Binder design review for methionine–tRNA ligase

The surface covered here is a patch of loops and strand segments on methionine–tRNA ligase, the enzyme that attaches methionine to its tRNA. The patch mixes hydrophobic and charged side chains, and the sequence used may represent just one domain of the protein.

Target sequence: MISLDDFLKIDLRVAEIKHAEPHPNADKLLILKIDAGDGMEGRQIVAGIRSAYQPEELVGKKIVIVNNLAPATLRGVESQGMLLAAKDGSQVVILTTEKDIKPGSKIQ

The binder was a 93-residue minibinder with this starting sequence: GPNALDQEEMYEALEEALEELARERGLEDVKVDEPFIYTTPDQHLLTLEGYNVNGEFVERSTIILRSLSRRTQRRKAREFAERFLDELKKKRR

Predicted structure:
């Protein structure tokens, strides 16, 4: 069980995928350029969703990210945040907003 | 730091361990997918996915601290791979 204070430490945000491409060295990874409404051009995350999504279908999708995760490296590529997805066995499905909302919107 | 495995080194250690264990124990009755490793300054998150002898999907994760010696990080990756394969090959009633 976690407290409300524990949950509030996690900065969840809406982001928009601006570009997606296969990871050069990992079969299950995509490299995503995202707009998280913070004015930073070229913000990048690496996500293990390649088995479920082709890069071209992702551009323009709104997604949910952990905005305040420490930077990570996945197969030599830096990731600045983490995309949230639902998993059921091998099935992976990204989370999106039910209605349109601007990138950077807080999720709580 | 100079004592930490970087992400690619950890990936190589995990892959080497899996290859070694595959030669020792065989993998014809199970499936092991490409590893997922998420590396931060402080730690590696290792995730293995596969299918057990009954065709059921299995996913396990572990954290290896980068503050540990390089030798210890490699040993823990191998131990994780071994535990995972043991679980995949475990027979049920």
């Amino acid at each position: 069980m976690i407290s409300l204070d524990d949950f509030l430490k996690i900065d969840l945000r809406v982001a928009e995928i601006k570009h997606a491409e296969p990871h050069p060295n990992a079969d299950k990874l995509l490299i995503l350029k995202i707009d998280a409404g913070d004015g930073m051009e070229g913000r990048q995350i690496v996500a293990g969703i390649r088995s479920a999504y082709q890069p071209e279908e992702l551009v323009g999708k709104k997604i949910v990210i952990v905005n305040n995760l420490a930077p990570a490296t996945l197969r030599g590529v830096e990731s600045q945040g983490m995309l949230l997805a639902a998993k059921d066995g091998s099935q992976v499905v990204i989370l999106t907003t039910e209605k349109d909302i601007k990138p950077g919107s807080k999720i709580q | 730091g100079p004592n930490a495995l970087d992400q690619e080194e950890m990936y190589e250690a995990l892959e080497e361990a899996l290859e070694e264990l595959a030669r020792e124990r065989g993998l014809e009755d199970v499936k092991v997918d490409e590893p997922f490793i998420y590396t931060t300054p402080d730690q590696h998150l290792l995730t293995l996915e596969g299918y057990n002898v009954n065709g059921e999907f299995v996913e396990r994760s572990t954290i290896i601290l980068r503050s540990l010696s390089r030798r210890t990080q490699r040993r823990k990756a191998r131990e994780f791979a071994e535990r995972f394969l043991d679980e995949l090959k475990k027979k049920r009633r």

All structures and effects on binding came from computation, and none was measured. Each variant was made from the best design at the time, called the working design, and compared with it. Replacements always refer to binder residues. The starting design could not be placed on the target with confidence.

Given E34→D + P41→A, both in loops, the first variant was expected to equal the starting design in binding the target. One replacement shortened an acidic side chain, and the other removed a proline's constraint on the backbone. The binder still had no dependable position on the target, and the pair was not kept.

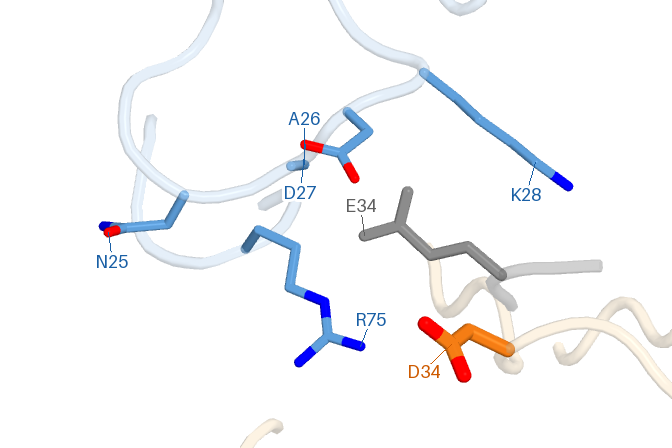
E34→D near target D27, K28 and R75, with the old side chain in gray, the new one in orange and target residues in blue. Throughout, dashed lines are the polar contacts of just the one model drawn; the text follows the consensus of the predictions, so the two can differ.

With E8→P + F57→I, the binder was predicted to bind about as before. Proline in the first helix removed a negative charge and a backbone hydrogen-bond donor, while isoleucine kept loop position 57 hydrophobic but gave up its ring. Neither complex was modelled well enough to assign contacts, and the working design stayed the same.

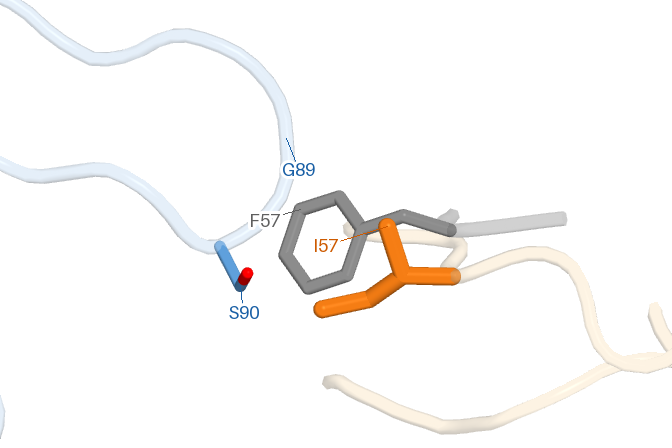
F57→I with target G89 and S90.

When the binder was edited by F57→S alone, it was predicted to bind less strongly. Serine put a small polar group where a large nonpolar ring had been. Lost hydrophobic surface was a plausible cost, although without a reliable pose it could not be tied to any part of the target.

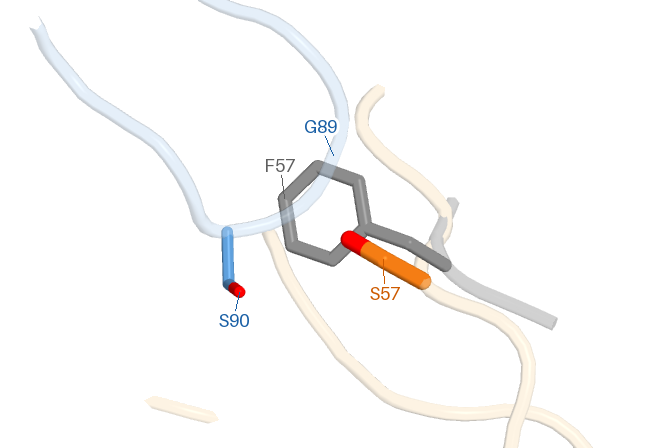
F57→S beside target G89 and S90.

Compared with the working design, F36→K came out worse in computed binding. This replacement in the first strand exchanged an aromatic side chain for a flexible, positively charged one. The placement remained uncertain, so the contacts offered no explanation.

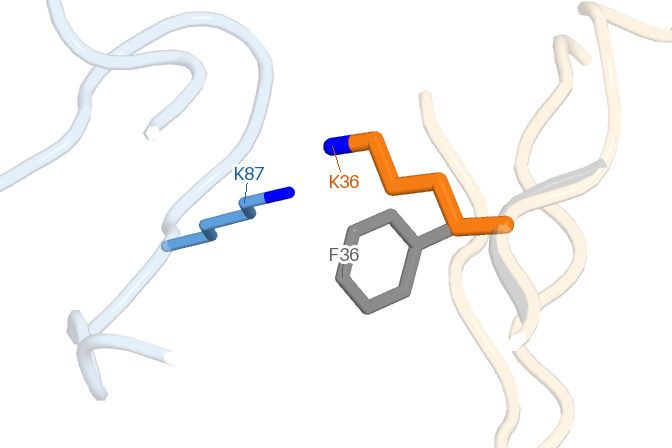
F36→K near target K87, with the old binder laid onto the new pose.

The F57→Y variant showed essentially unchanged predicted binding. Tyrosine preserved the ring and added a hydroxyl, which suggested that the loop tolerated a side chain of similar bulk. It brought the binder no closer to a defined pose, and phenylalanine stayed.

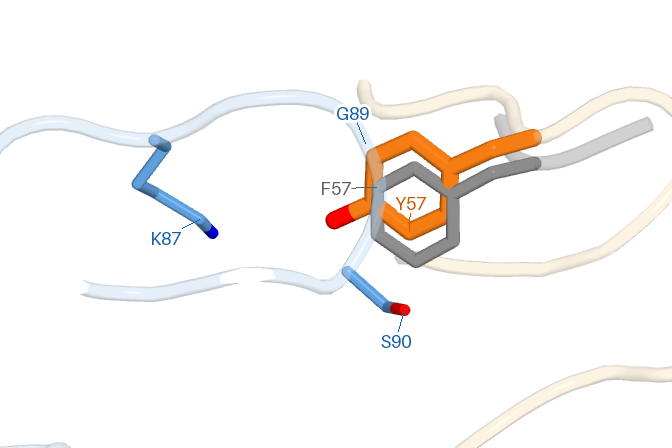
F57→Y with target K87, G89 and S90.

Given F57→V, the variant was expected to fall short of the working design. Valine is hydrophobic but smaller than phenylalanine, tyrosine or isoleucine. Together with the serine result, this hinted that size mattered at position 57, though the inference rested on poorly defined complexes.

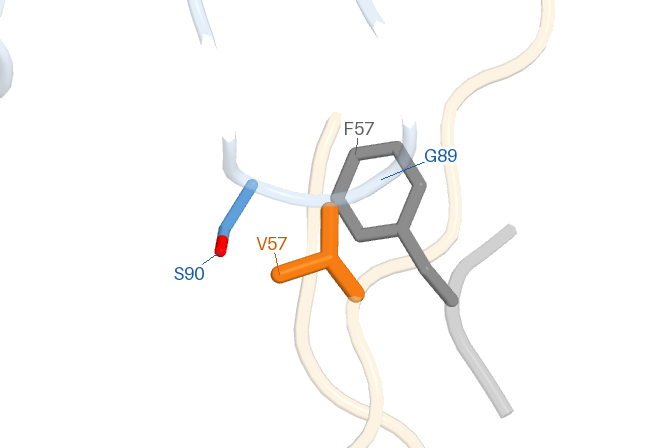
F57→V next to target G89 and S90.

With Y11→D + T40→D, the binder was predicted to bind less avidly. The pair added negative charge to the first helix and the first strand, removing an aromatic ring from one and a strand-favoring threonine from the other. Either change could have been responsible, and there were no trustworthy contacts to separate them.

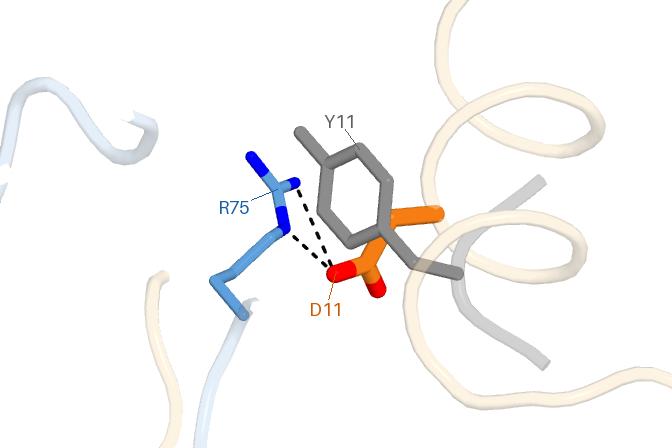
Y11→D near target R75.

Edited by E59→D in the third strand, the binder was predicted to bind more strongly, and this variant became the working design. It also had a credible pose for the first time. D59 itself made no consistent contact with the target, so the contacts did not explain the gain. Shortening the side chain while keeping its charge may have acted indirectly, through the binder's own conformation.

In that pose, binder Q7 and Y11 in the first helix lay against the target segment from T73 to G76. Binder D33 and E34 formed salt bridges with target K28 and R75, respectively, and binder F36 and Y38 covered a hydrophobic patch around target L74. Binder F57 and R60 met the target around G89.

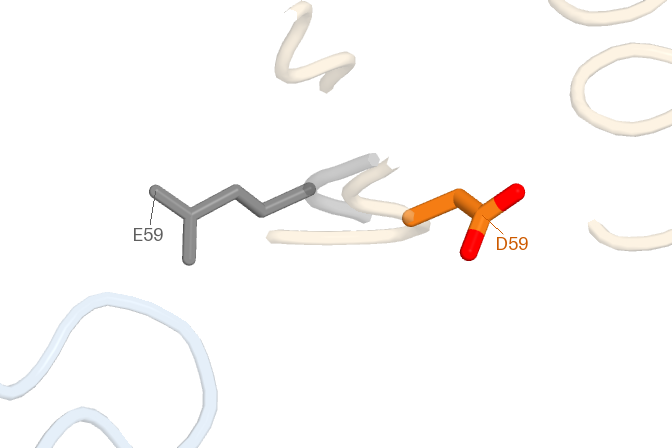
E59→D, with the old binder laid onto the new pose and no target residue close enough to be drawn.

Against this new working design, D33→E + E34→R was far worse in computed binding. In the binder's loop, D33 had paired with target K28, while E34 had paired with target R75 despite lying near the similarly charged target D27. The variant lost its defined pose. Arginine at 34 might have suited D27, but it would also have faced the positive R75, and the longer acid at 33 may have fitted K28 less well. The two effects could not be separated.

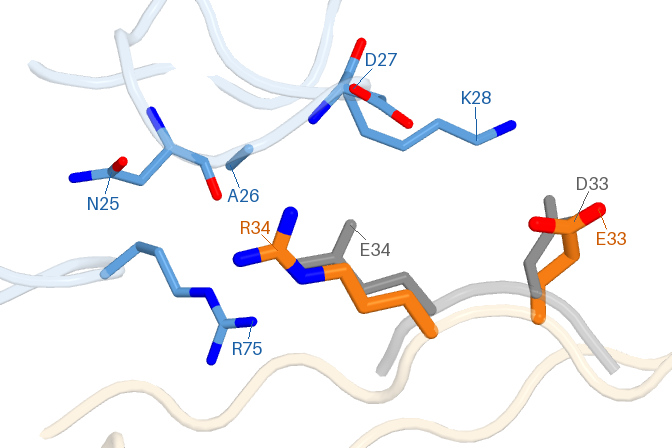
D33→E + E34→R near target D27, K28 and R75, with the variant laid onto the earlier design's pose.

The F57→S variant, now made in the D59 background, showed much poorer predicted binding. F57 had rested against target G89 and S90, and with serine the binder could no longer be placed reliably. Glycine and serine leave the target's backbone exposed, offering a surface that a broad ring can lie against. Serine was probably too small to cover it.

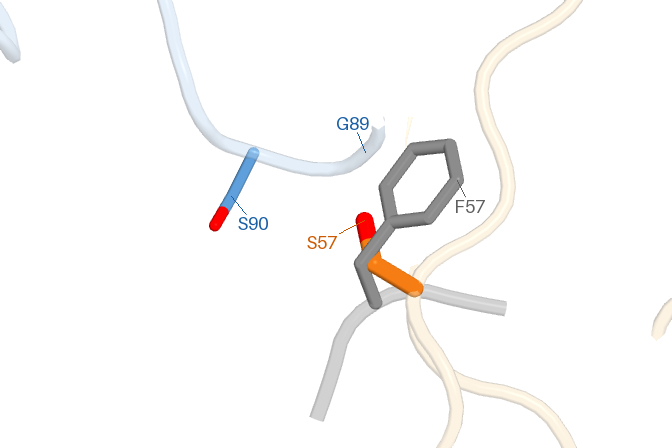
F57→S at target G89 and S90, with the variant laid onto the earlier design's pose.

Given Y11→F + R60→K, the variant was expected to fall far short of the working design. Y11 had lain against target R75. R60, in the third strand, had hydrogen-bonded to the backbone of target G89 and leaned on target K87 despite their shared positive charge. Both replacements were conservative, yet the pose became uncertain. The tyrosine hydroxyl, arginine's longer reach and flat hydrogen-bonding group, or both may have been needed.

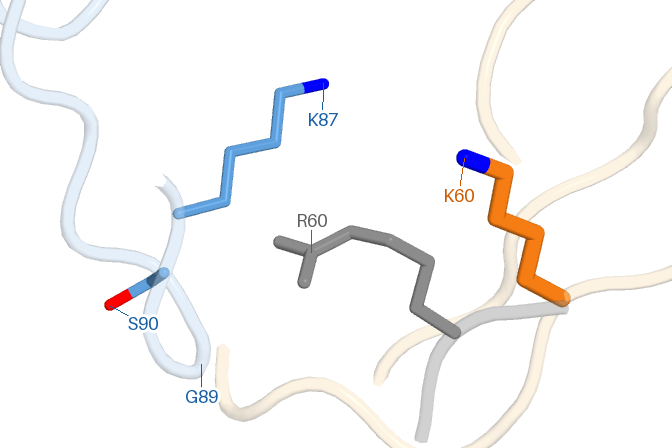
R60→K with target K87, G89 and S90.

With D33→K + R60→E, the binder was predicted to bind much less avidly, and no dependable pose remained. Glutamate at 60 might have relieved the repulsion from target K87, but it could not donate arginine's hydrogen bond to the backbone of target G89. Lysine at 33 meanwhile put a positive charge where an acid had paired with target K28. Either cost could have outweighed any benefit near K87.

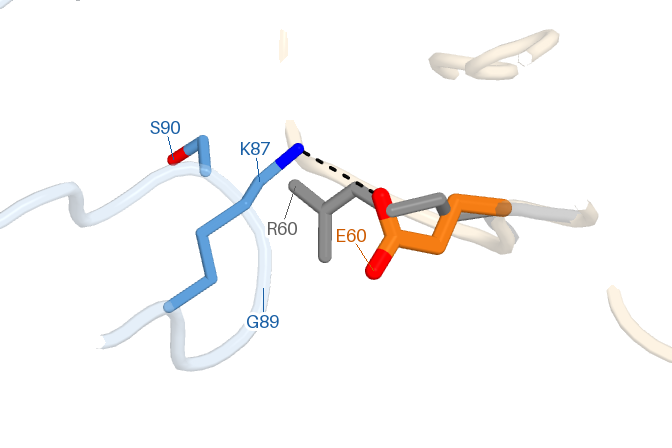
R60→E beside target K87, G89 and S90.

When the D59 working design was edited by F57→V, it was predicted to bind less strongly. The ring's contact with target G89 and S90 gave way to an uncertain placement. The penalty was smaller than with serine, consistent with valine keeping some nonpolar surface while lacking the reach of phenylalanine.

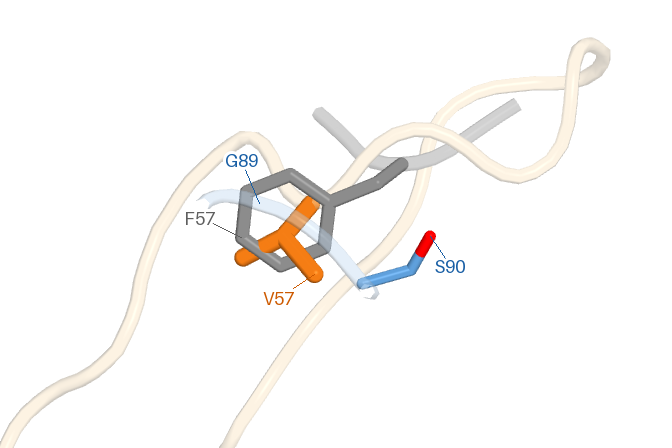
F57→V near target G89 and S90.

Relative to the working design, E15→R + F57→Y was worse in computed binding. E15, in the first helix, had only grazed target R75, and F57 had covered target G89 and S90. The variant had no well-defined pose. Placing an arginine near R75 was a plausible cause, but tyrosine had been tolerated alone only before the binder had a pose, so its hydroxyl could not be ruled out.

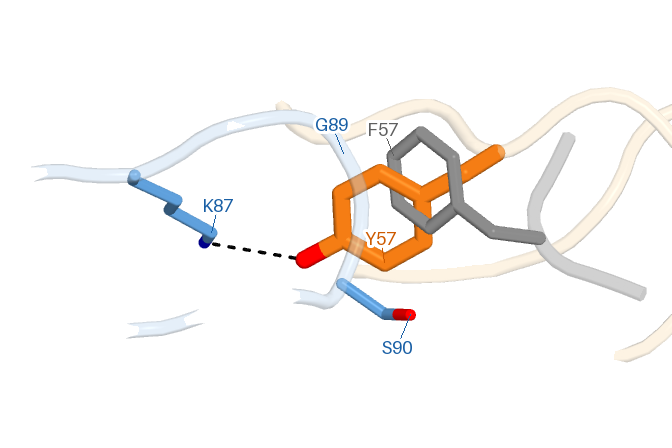
F57→Y by target K87, G89 and S90.

The F36→I + Y38→M variant showed better predicted binding and became the working design, retaining D59. In the first strand, F36 had contacted target L29 and L74, whereas I36 lay against target K28 and L29. Y38 had contacted target A72 and L74, and M38 kept these partners while also reaching target M82. Elsewhere, binder D33 now packed against target K28, and binder E49 in the second strand gained a salt bridge to the same lysine.

Branched isoleucine suits a strand, and flexible methionine can follow an uneven hydrophobic surface. Exchanging the rings may therefore have let the binder's sheet settle more closely, although neither replacement could be credited individually.

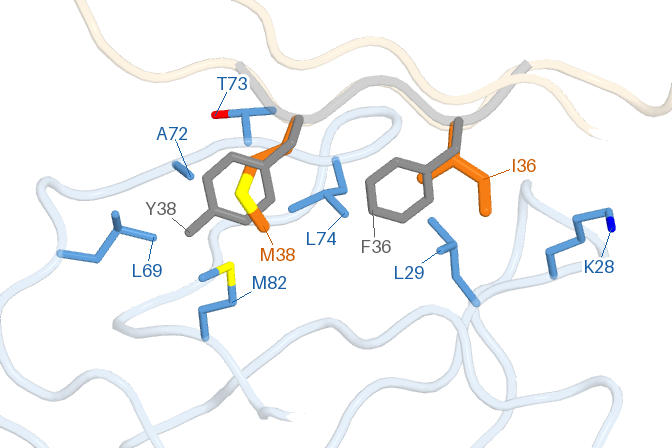
F36→I + Y38→M among target K28, L29, A72, L74 and M82.

Given Q7→N in the first helix, the variant was expected to surpass the working design by a wide margin, and the replacement was carried forward. Like glutamine, asparagine hydrogen-bonded to the backbone of target T73, R75 and G76 and packed against target T73 and L74. The new contacts appeared elsewhere: binder E15 formed a salt bridge with target R75, and binder M38 reached target L69. The shorter amide may have drawn the helix closer while keeping the same hydrogen-bond partners, with less flexibility to lose on binding.

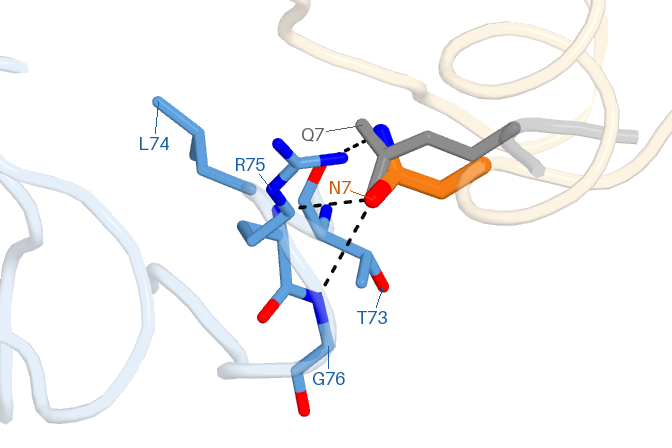
Q7→N with target T73, L74, R75 and G76.

With E15→F + D33→K, the binder was predicted to bind far less avidly than the N7 working design. E15 had formed a salt bridge with target R75, and D33 had both packed against and paired with target K28. The variant removed both acids, set a lysine opposite K28 and could not be positioned with confidence. The loss suggested that charge pairing mattered here, without showing how much each position contributed.

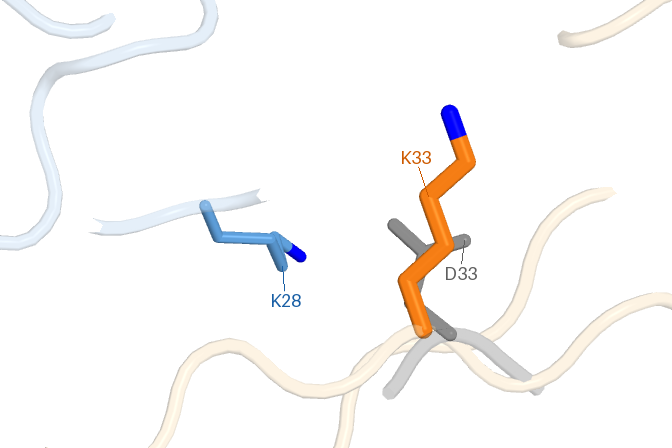
D33→K near target K28, with the variant laid onto the earlier design's pose.

Edited by Y11→Q, the binder was predicted to bind less strongly, so tyrosine was retained. Glutamine still lay against target R75, and the identity of the contact did not account for the drop. An aromatic ring offers arginine a broad face and a possible cation–π interaction, which a flexible amide probably reproduced poorly.

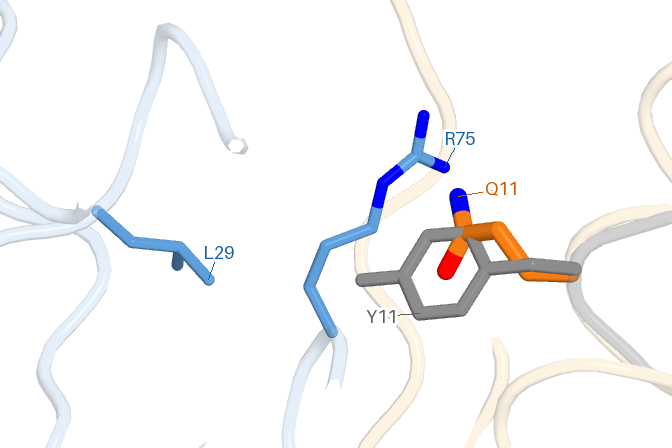
Y11→Q with target L29 and R75.

The best design overall carried Q7→N + F36→I + Y38→M + E59→D. Its predicted binding was far better than that of the starting design, and its interface was modelled with confidence.

Final sequence: GPNALDNEEMYEALEEALEELARERGLEDVKVDEPIIMTTPDQHLLTLEGYNVNGEFVDRSTIILRSLSRRTQRRKAREFAERFLDELKKKRR

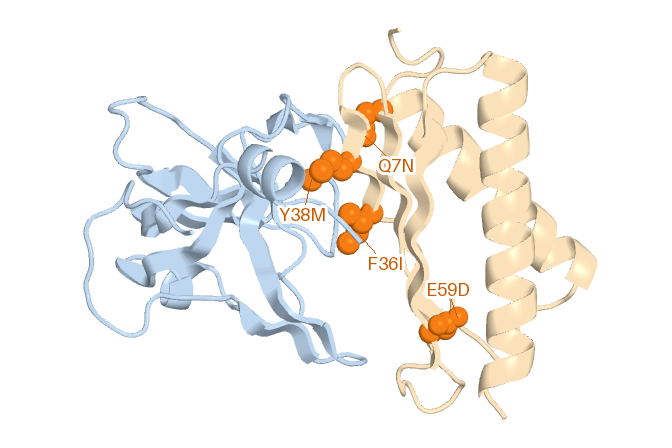
The whole final complex, with the target in pale blue, the binder in pale orange and the side chains that differ from the start as orange spheres.

For this target, the predictions favored a short amide at binder position 7, where asparagine engaged the backbone of target T73, R75 and G76. They favored nonaromatic hydrophobic residues as a pair in the first strand, with I36 against target K28 and L29, and M38 against target L69, A72, L74 and M82. Next to these, binder T39 made a backbone-to-backbone hydrogen bond with target T73 and binder T40 contacted target A70, though neither was tested alone.

The favored design met the target's positive charges with acids: binder D33 and E49 at target K28, and binder E15 and E34 at target R75, which also had the ring of binder Y11 against it. At target G89 and S90, it used the bulk of binder F57, along with the hydrogen bond from binder R60 to the G89 backbone. Aspartate was preferred to glutamate at binder position 59, despite having no consistent target partner.

The predictions argued most directly against small side chains at binder position 57, glutamine at 11 and, in the starting design, lysine at 36. Positive charges at 15, 33 or 34 and replacements of R60 also fared poorly, but only as parts of paired changes, so those cautions are less certain.